The starting design is a 67-residue minibinder that lays its first strand alongside a strand of its target, the UPF0336 protein SLAV_16095.

Target sequence: MALDQTFVGRTYPPTEPYEVGREKIREFAVAVGDENPVYTDPEAAKAFGHQDVIAPPTFVFAITFAAAGQVVEDPQLGLDYSRVVHGDQKFAYVRPVRAGDRLTVTSTIEAVKSLAGNDIIDIRGEVHDESGEHVVTAWTKLVSRAPEEA

Starting design: GKKPLYTLTITFDDKYTTARFFDEDDKLLAEIKLDKNGKVVSKKYFKPPPTGIPAILTKDGELVPIN

Binder Leu5, Tyr6, Leu8 and Ile10 make backbone hydrogen bonds along target Tyr93, Phe91 and Gln89, while binder Pro4 and Phe12 rest against target Ala92 and Gly87. Nothing here is measured: all structures and outcomes come from computational prediction.

## Candidate 1

Relative to the starting design, Tyr6Phe + Ile53Leu gives about the same predicted binding. Binder Phe6, lacking the hydroxyl, keeps its contacts with target Tyr93 and adds target Pro57, while binder Leu53 only grazes target Asp34. The pose shifts without evident benefit, so the starting design remains the current lead.

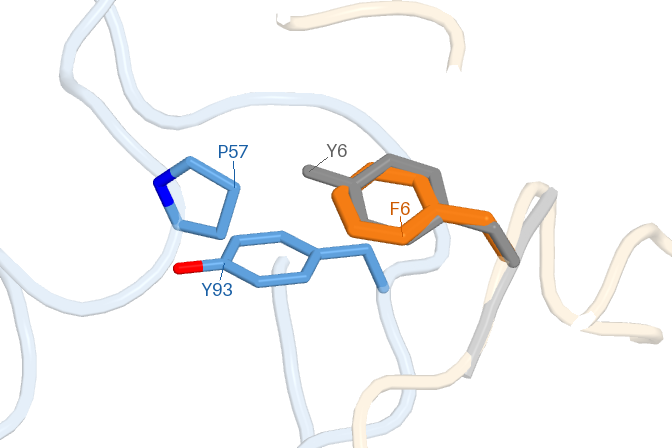
Tyr6Phe, with the old side chain gray, the new one orange, and target Pro57 and Tyr93 blue. The close-ups each come from a single predicted structure, whose polar contacts are dashed; some don't hold up in repeat predictions, and the text doesn't count them.

## Candidate 2

Once Tyr6Phe + Leu57Ile is in place, the binder is predicted to bind more tightly. The pose shifts, and binder position 57, previously without a lasting contact, meets target Phe61, His86 and Phe91. Phe6 behaves as before, suggesting that isoleucine's fit among these rings matters, although neither mutation is tested alone. Both are carried forward.

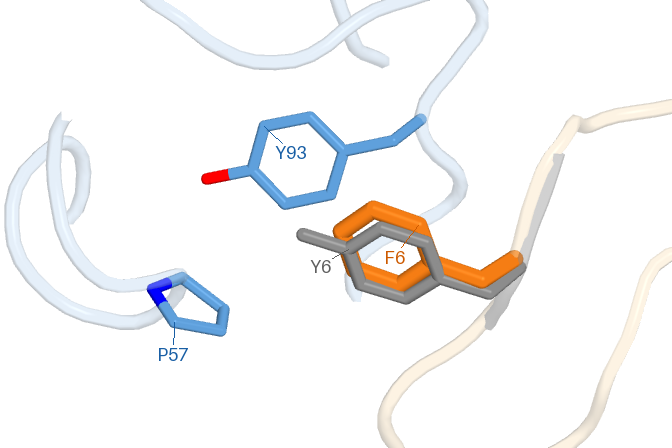
Tyr6Phe beside target Pro57 and Tyr93.

## Candidate 3

The binder receives Thr11Lys + Gly52Ile, and predicted binding declines. Binder Lys11 turns a packing contact with target Asp88 into a salt bridge. Binder Ile52 presses on target Pro57, which glycine only brushed, while binder Phe21 loses that contact. The loop may need glycine's flexibility, but either mutation could be responsible. Neither is kept.

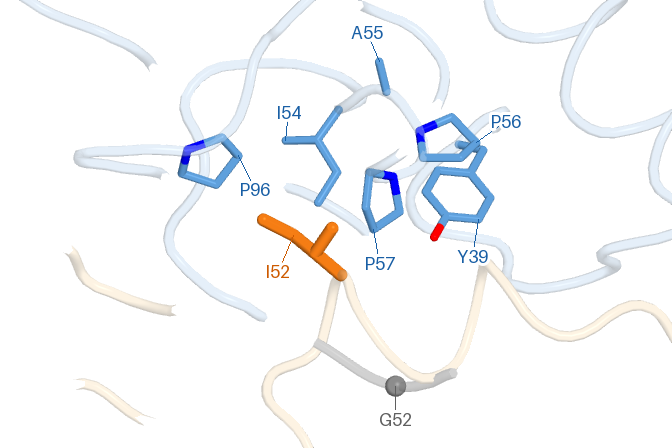
Gly52Ile near target Tyr39, Ile54 and Pro57, with the old binder laid onto the new pose.

## Candidate 4

The binder is altered by Phe12Asn + Pro54Lys, and its modelled grip stays much as it was. Binder Asn12 trades ring packing on target Gly87 and Asp88 for a hydrogen bond to the Gly87 backbone. Binder Lys54 reaches target Val32 and Asp34. Gains and losses may cancel, and the current lead stands.

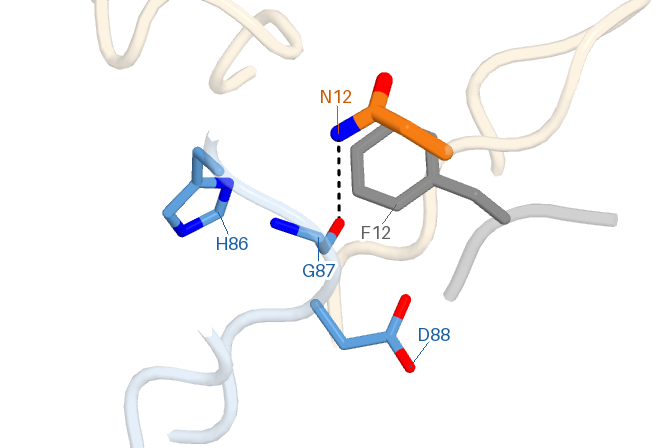
Phe12Asn beside target His86, Gly87 and Asp88.

## Candidate 5

Compared with the current lead, Phe21Met + Pro54His makes a better predicted binder. Where proline skimmed target Pro57 and Thr58, binder His54 lies against target Val32 and Asp34, a mixed surface that plausibly suits a polar ring. Binder Met21 eases off target Pro57, and binder Leu63 gains target Thr58. The pair shares the credit and is carried forward.

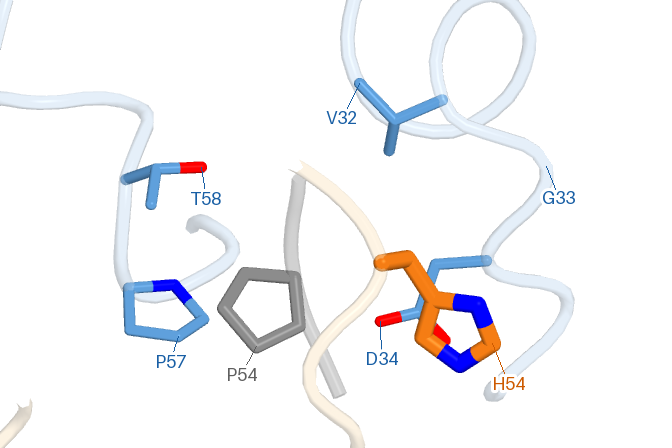
Pro54His among target Val32, Asp34, Pro57 and Thr58.

## Candidate 6

With Thr9Glu + Ile10Ser introduced, the binder is expected to bind far more loosely. Binder Glu9 still touches target Lys90, and Ser10 retains backbone pairing with target Gln89, but binder Phe12 loses its hydrogen bond to target Asp88. Threonine and isoleucine are beta-branched and favor strands, so replacing both may destabilize this one. The pair is dropped.

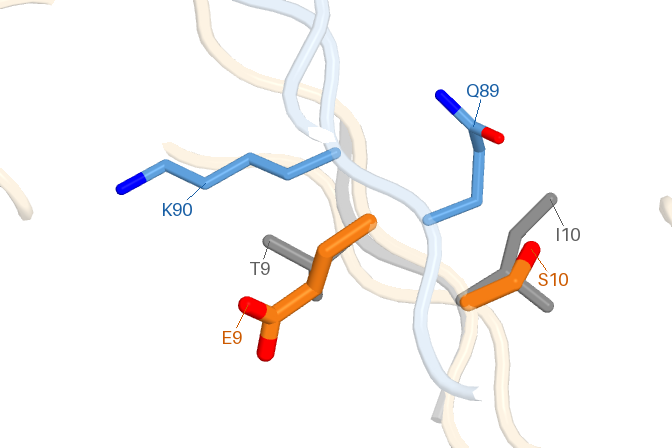
Thr9Glu + Ile10Ser with target Gln89 and Lys90.

## Candidate 7

The change is Ala19Gln + Val40Glu, and the computed outcome is a decline. Neither binder position holds a stable target contact before or after. Packing elsewhere shows both gains and a loss, so the contacts do not explain the result. The current lead is retained.

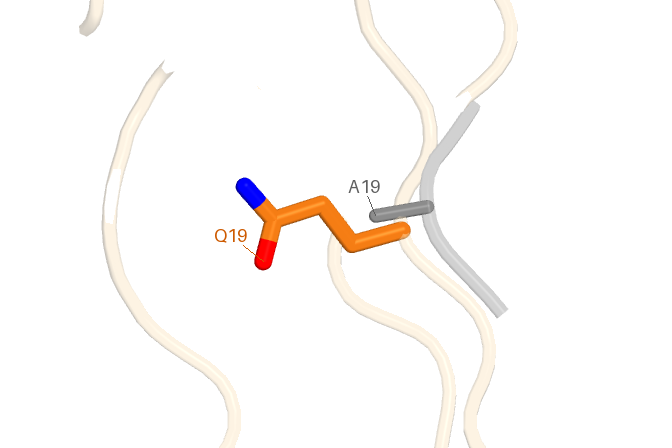
Ala19Gln, with no target residue near enough to draw.

## Candidate 8

Leu8Lys + Thr11Ser alters the binder, and its predicted grip loosens greatly. Binder Lys8 keeps the backbone bond to target Phe91 but moves from target Pro57 to Thr58, probably bringing a charge into greasy surroundings. The smaller Ser11 hardly reaches target Asp88, which also loses its hydrogen bond with binder Phe12. Both mutations are discarded.

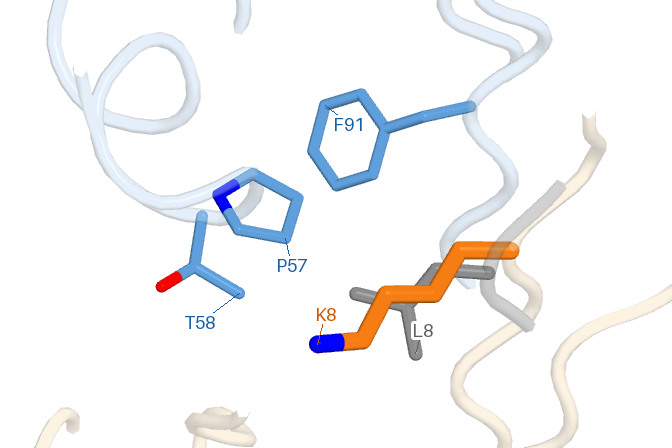
Leu8Lys among target Pro57, Thr58 and Phe91.

## Candidate 9

Against the current lead, Phe46Pro + Thr51Ile yields a better binder in the model. Binder Ile51 keeps threonine's contact with target Pro57 but not Tyr39, and binder position 46 stays off the interface. Binder Pro50 gains a backbone hydrogen bond to target Asn36, and binder Leu8 packs against target Phe91. Together the mutations may settle the loop, and both join the current lead.

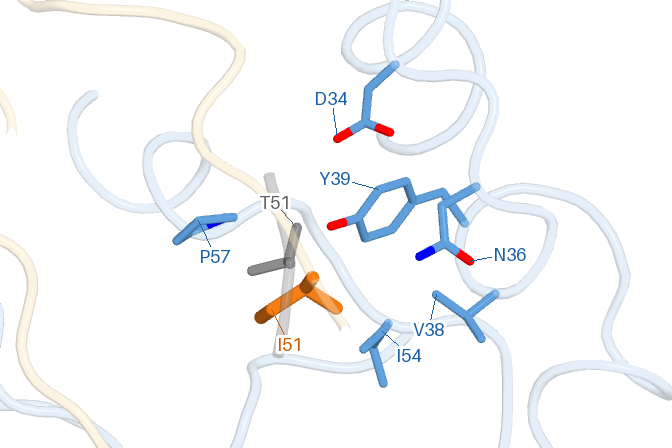
Thr51Ile near target Asn36, Tyr39 and Pro57.

## Candidate 10

Once Pro50Glu + His54Tyr is made, the binder is predicted to bind about as before. Binder Glu50 preserves the backbone bond to target Asn36 and adds target Phe48. Binder Tyr54 spreads beyond target Asp34 onto Val32 and Gly33. The wider contact brings no clear advantage, and the pair is set aside.

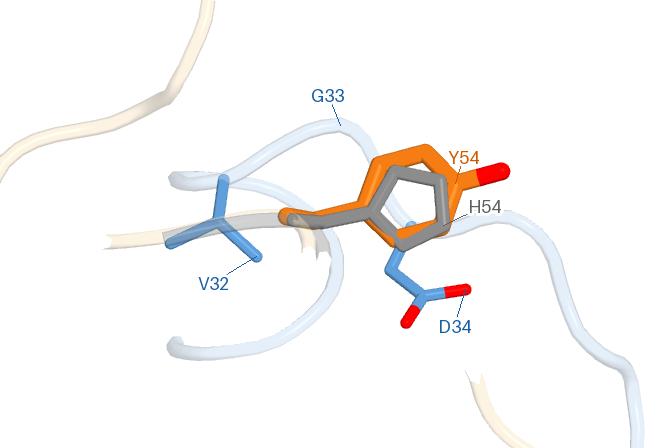
His54Tyr beside target Val32, Gly33 and Asp34.

## Candidate 11

The binder takes on Pro4Ala + Leu63Glu, and predicted binding falls steeply. Binder Ala4 still rests on target Ala92. Binder Leu63 sat against target Phe28, Thr58 and Phe61, whereas glutamate meets Phe28 and Val32. A carboxylate is probably costly on this hydrophobic patch, and backbone pairing between binder Lys59 and target His86 also disappears. Neither mutation is kept.

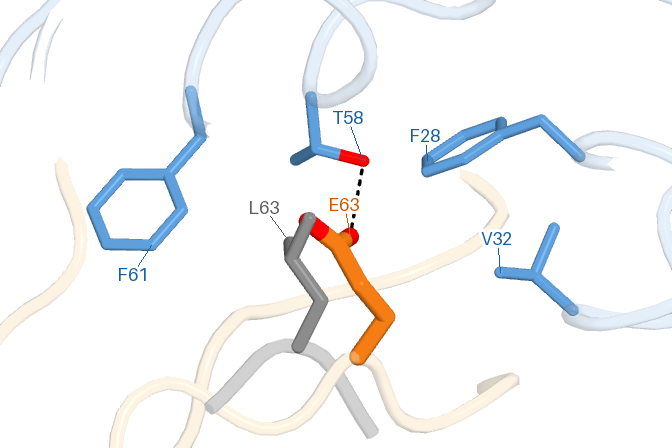
Leu63Glu among target Phe28, Val32, Thr58 and Phe61.

## Candidate 12

The binder is modified by Leu5Tyr + Phe12Asn, leaving its computed grip roughly unchanged. Binder Tyr5 keeps its backbone bond and adds packing from target Tyr93 to Pro96. Binder Asn12 again swaps packing for a hydrogen bond to target Gly87. The strand's ends appear fairly tolerant, and the current lead stays.

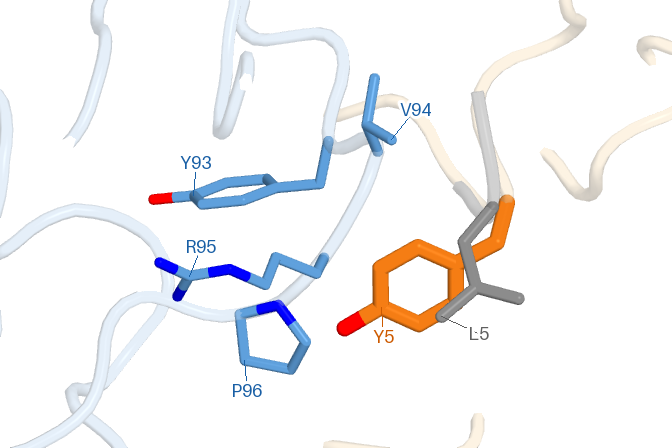
Leu5Tyr along target Tyr93, Val94, Arg95 and Pro96.

## Candidate 13

Relative to the current lead, Leu8Phe + Ile51Val makes a roughly equivalent predicted binder. Binder Phe8 exchanges target Pro57 for Thr58, as lysine did, but is nonpolar and packs against target Phe91. Binder Val51 holds target Pro57 and adds Tyr39. Preserving hydrophobic character may explain the tolerance, but the pair is not carried forward.

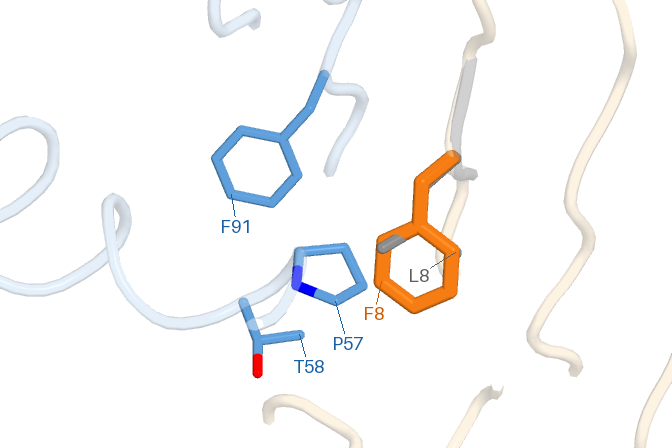
Leu8Phe among target Pro57, Thr58 and Phe91.

## Candidate 14

With Ile10His + Pro65Leu in place, modelled binding is much looser. Binder His10 still pairs with the backbone of target Gln89, but target Asp88 loses packing from binder Thr11 and its hydrogen bond with binder Phe12. Binder Leu65 adds target Ala31 to Val32. A disturbed strand or the loss of proline's rigidity could be responsible. Both mutations are dropped.

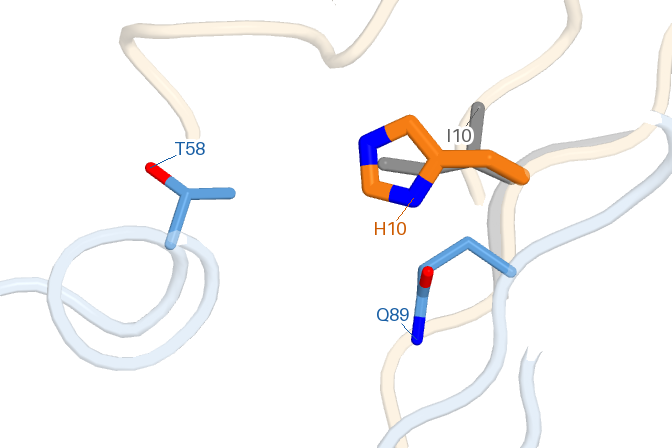
Ile10His near target Thr58 and Gln89.

## Candidate 15

The mutations are Phe6Val + Gly52His, and the predicted outcome is essentially no change. Binder Val6 gives up packing on target Tyr93 but retains the backbone bond, suggesting the ring is dispensable. Binder His52, like glycine, only skims target Asp34 and Pro57, so glycine seems not to be essential there. The current lead stands.

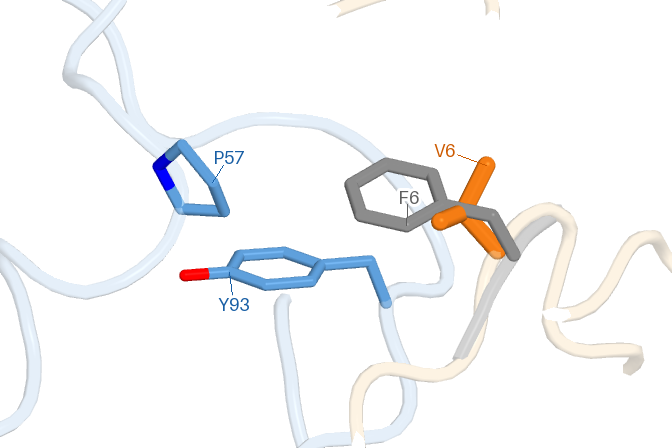
Phe6Val beside target Pro57 and Tyr93.

## Candidate 16

The binder is altered by His54Lys + Thr58Phe, and its expected grip weakens sharply. Binder Lys54 maintains contact with target Asp34. Binder Phe58 loses threonine's light touch on target His86, and neighboring Lys59 loses its backbone pairing there. Lysine at 54 was tolerated in candidate 4, so suspicion falls on Thr58Phe, without proof. Neither is retained.

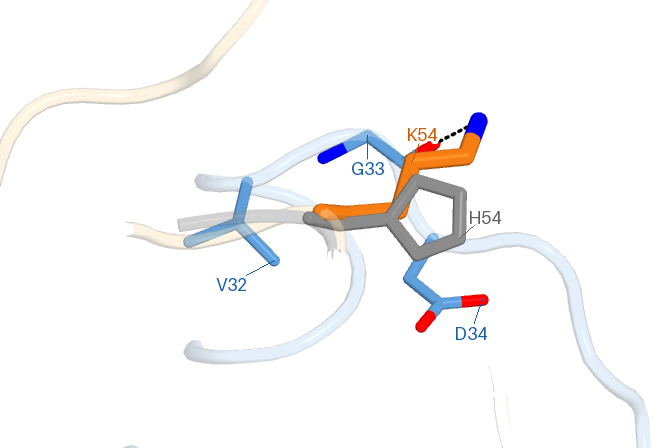
His54Lys beside target Val32, Gly33 and Asp34.

## Candidate 17

Compared with the current lead, Lys2Glu + Leu5Val gives a binder of similar predicted strength. Binder Glu2 stays on target Val94 and adds a hydrogen bond to target His134, which may gain little in competition with water. Binder Val5 keeps the backbone bond to target Tyr93. The current lead is unchanged.

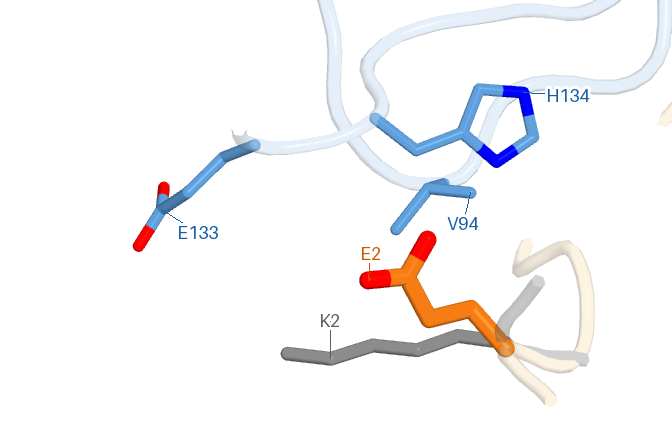
Lys2Glu near target Val94, Glu133 and His134.

## Candidate 18

Once Ile51Met + Ile57Lys is introduced, the binder is predicted to bind far more loosely. Binder Met51 still meets target Pro57, but Lys57 abandons isoleucine's contacts with target Phe61, His86, Gln89 and Phe91. The pose shifts, costing binder Lys59 and Leu63 contacts too. This largely aromatic site probably disfavors a buried charge, and the pair is rejected.

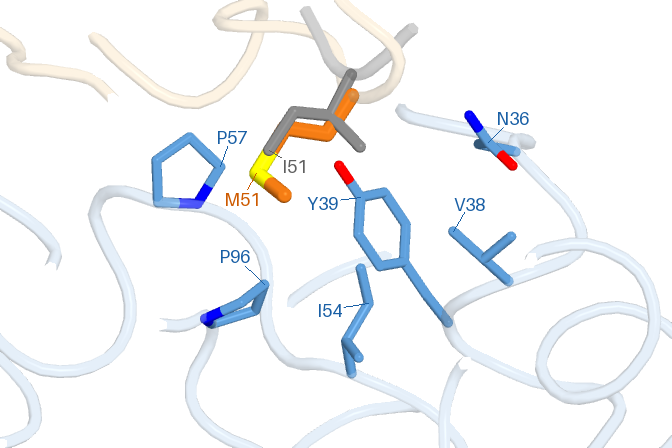
Ile51Met near target Asn36, Tyr39 and Pro57.

## What the predictions favor

The best design overall is candidate 9, predicted to bind far better than the start, with a confidently modelled interface. It carries Tyr6Phe + Phe21Met + Phe46Pro + Thr51Ile + Pro54His + Leu57Ile.

Final design: GKKPLFTLTITFDDKYTTARMFDEDDKLLAEIKLDKNGKVVSKKYPKPPPIGIHAIITKDGELVPIN

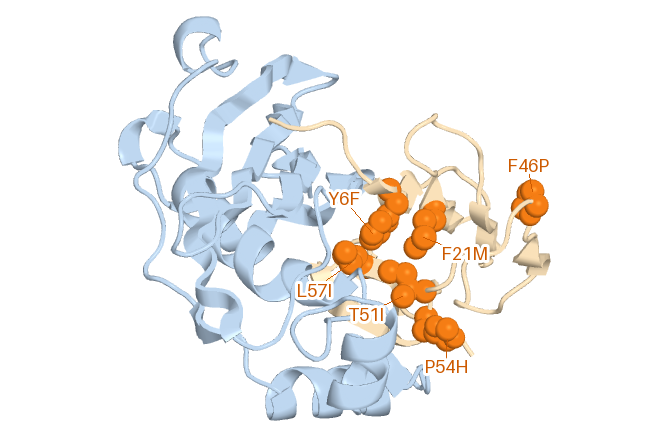
The final complex, with the target pale blue, the binder pale orange and side chains that differ from the start as orange spheres.

The predictions favor a binder strand paired with target Gln89, Phe91 and Tyr93, with a hydrophobic residue at binder position 8 and beta-branched residues at 9 to 11. Beside it, they favor binder Ile57 against target Phe61 and Phe91, binder Leu63 against target Phe28, and backbone pairing between binder Lys59 and target His86. In the binder's loop, isoleucine or valine at 51 suits target Pro57, and histidine or tyrosine at 54 suits the surface around target Asp34.

Binder positions 2, 5, 6 and 12 appear tolerant, though extra contacts there bring no clear predicted gain. Because the mutations come in pairs, these preferences are inferences. The strongest warnings are against charges at binder positions 8, 57 and 63, and against changes that disturb the backbone bonds to target His86 and Asp88.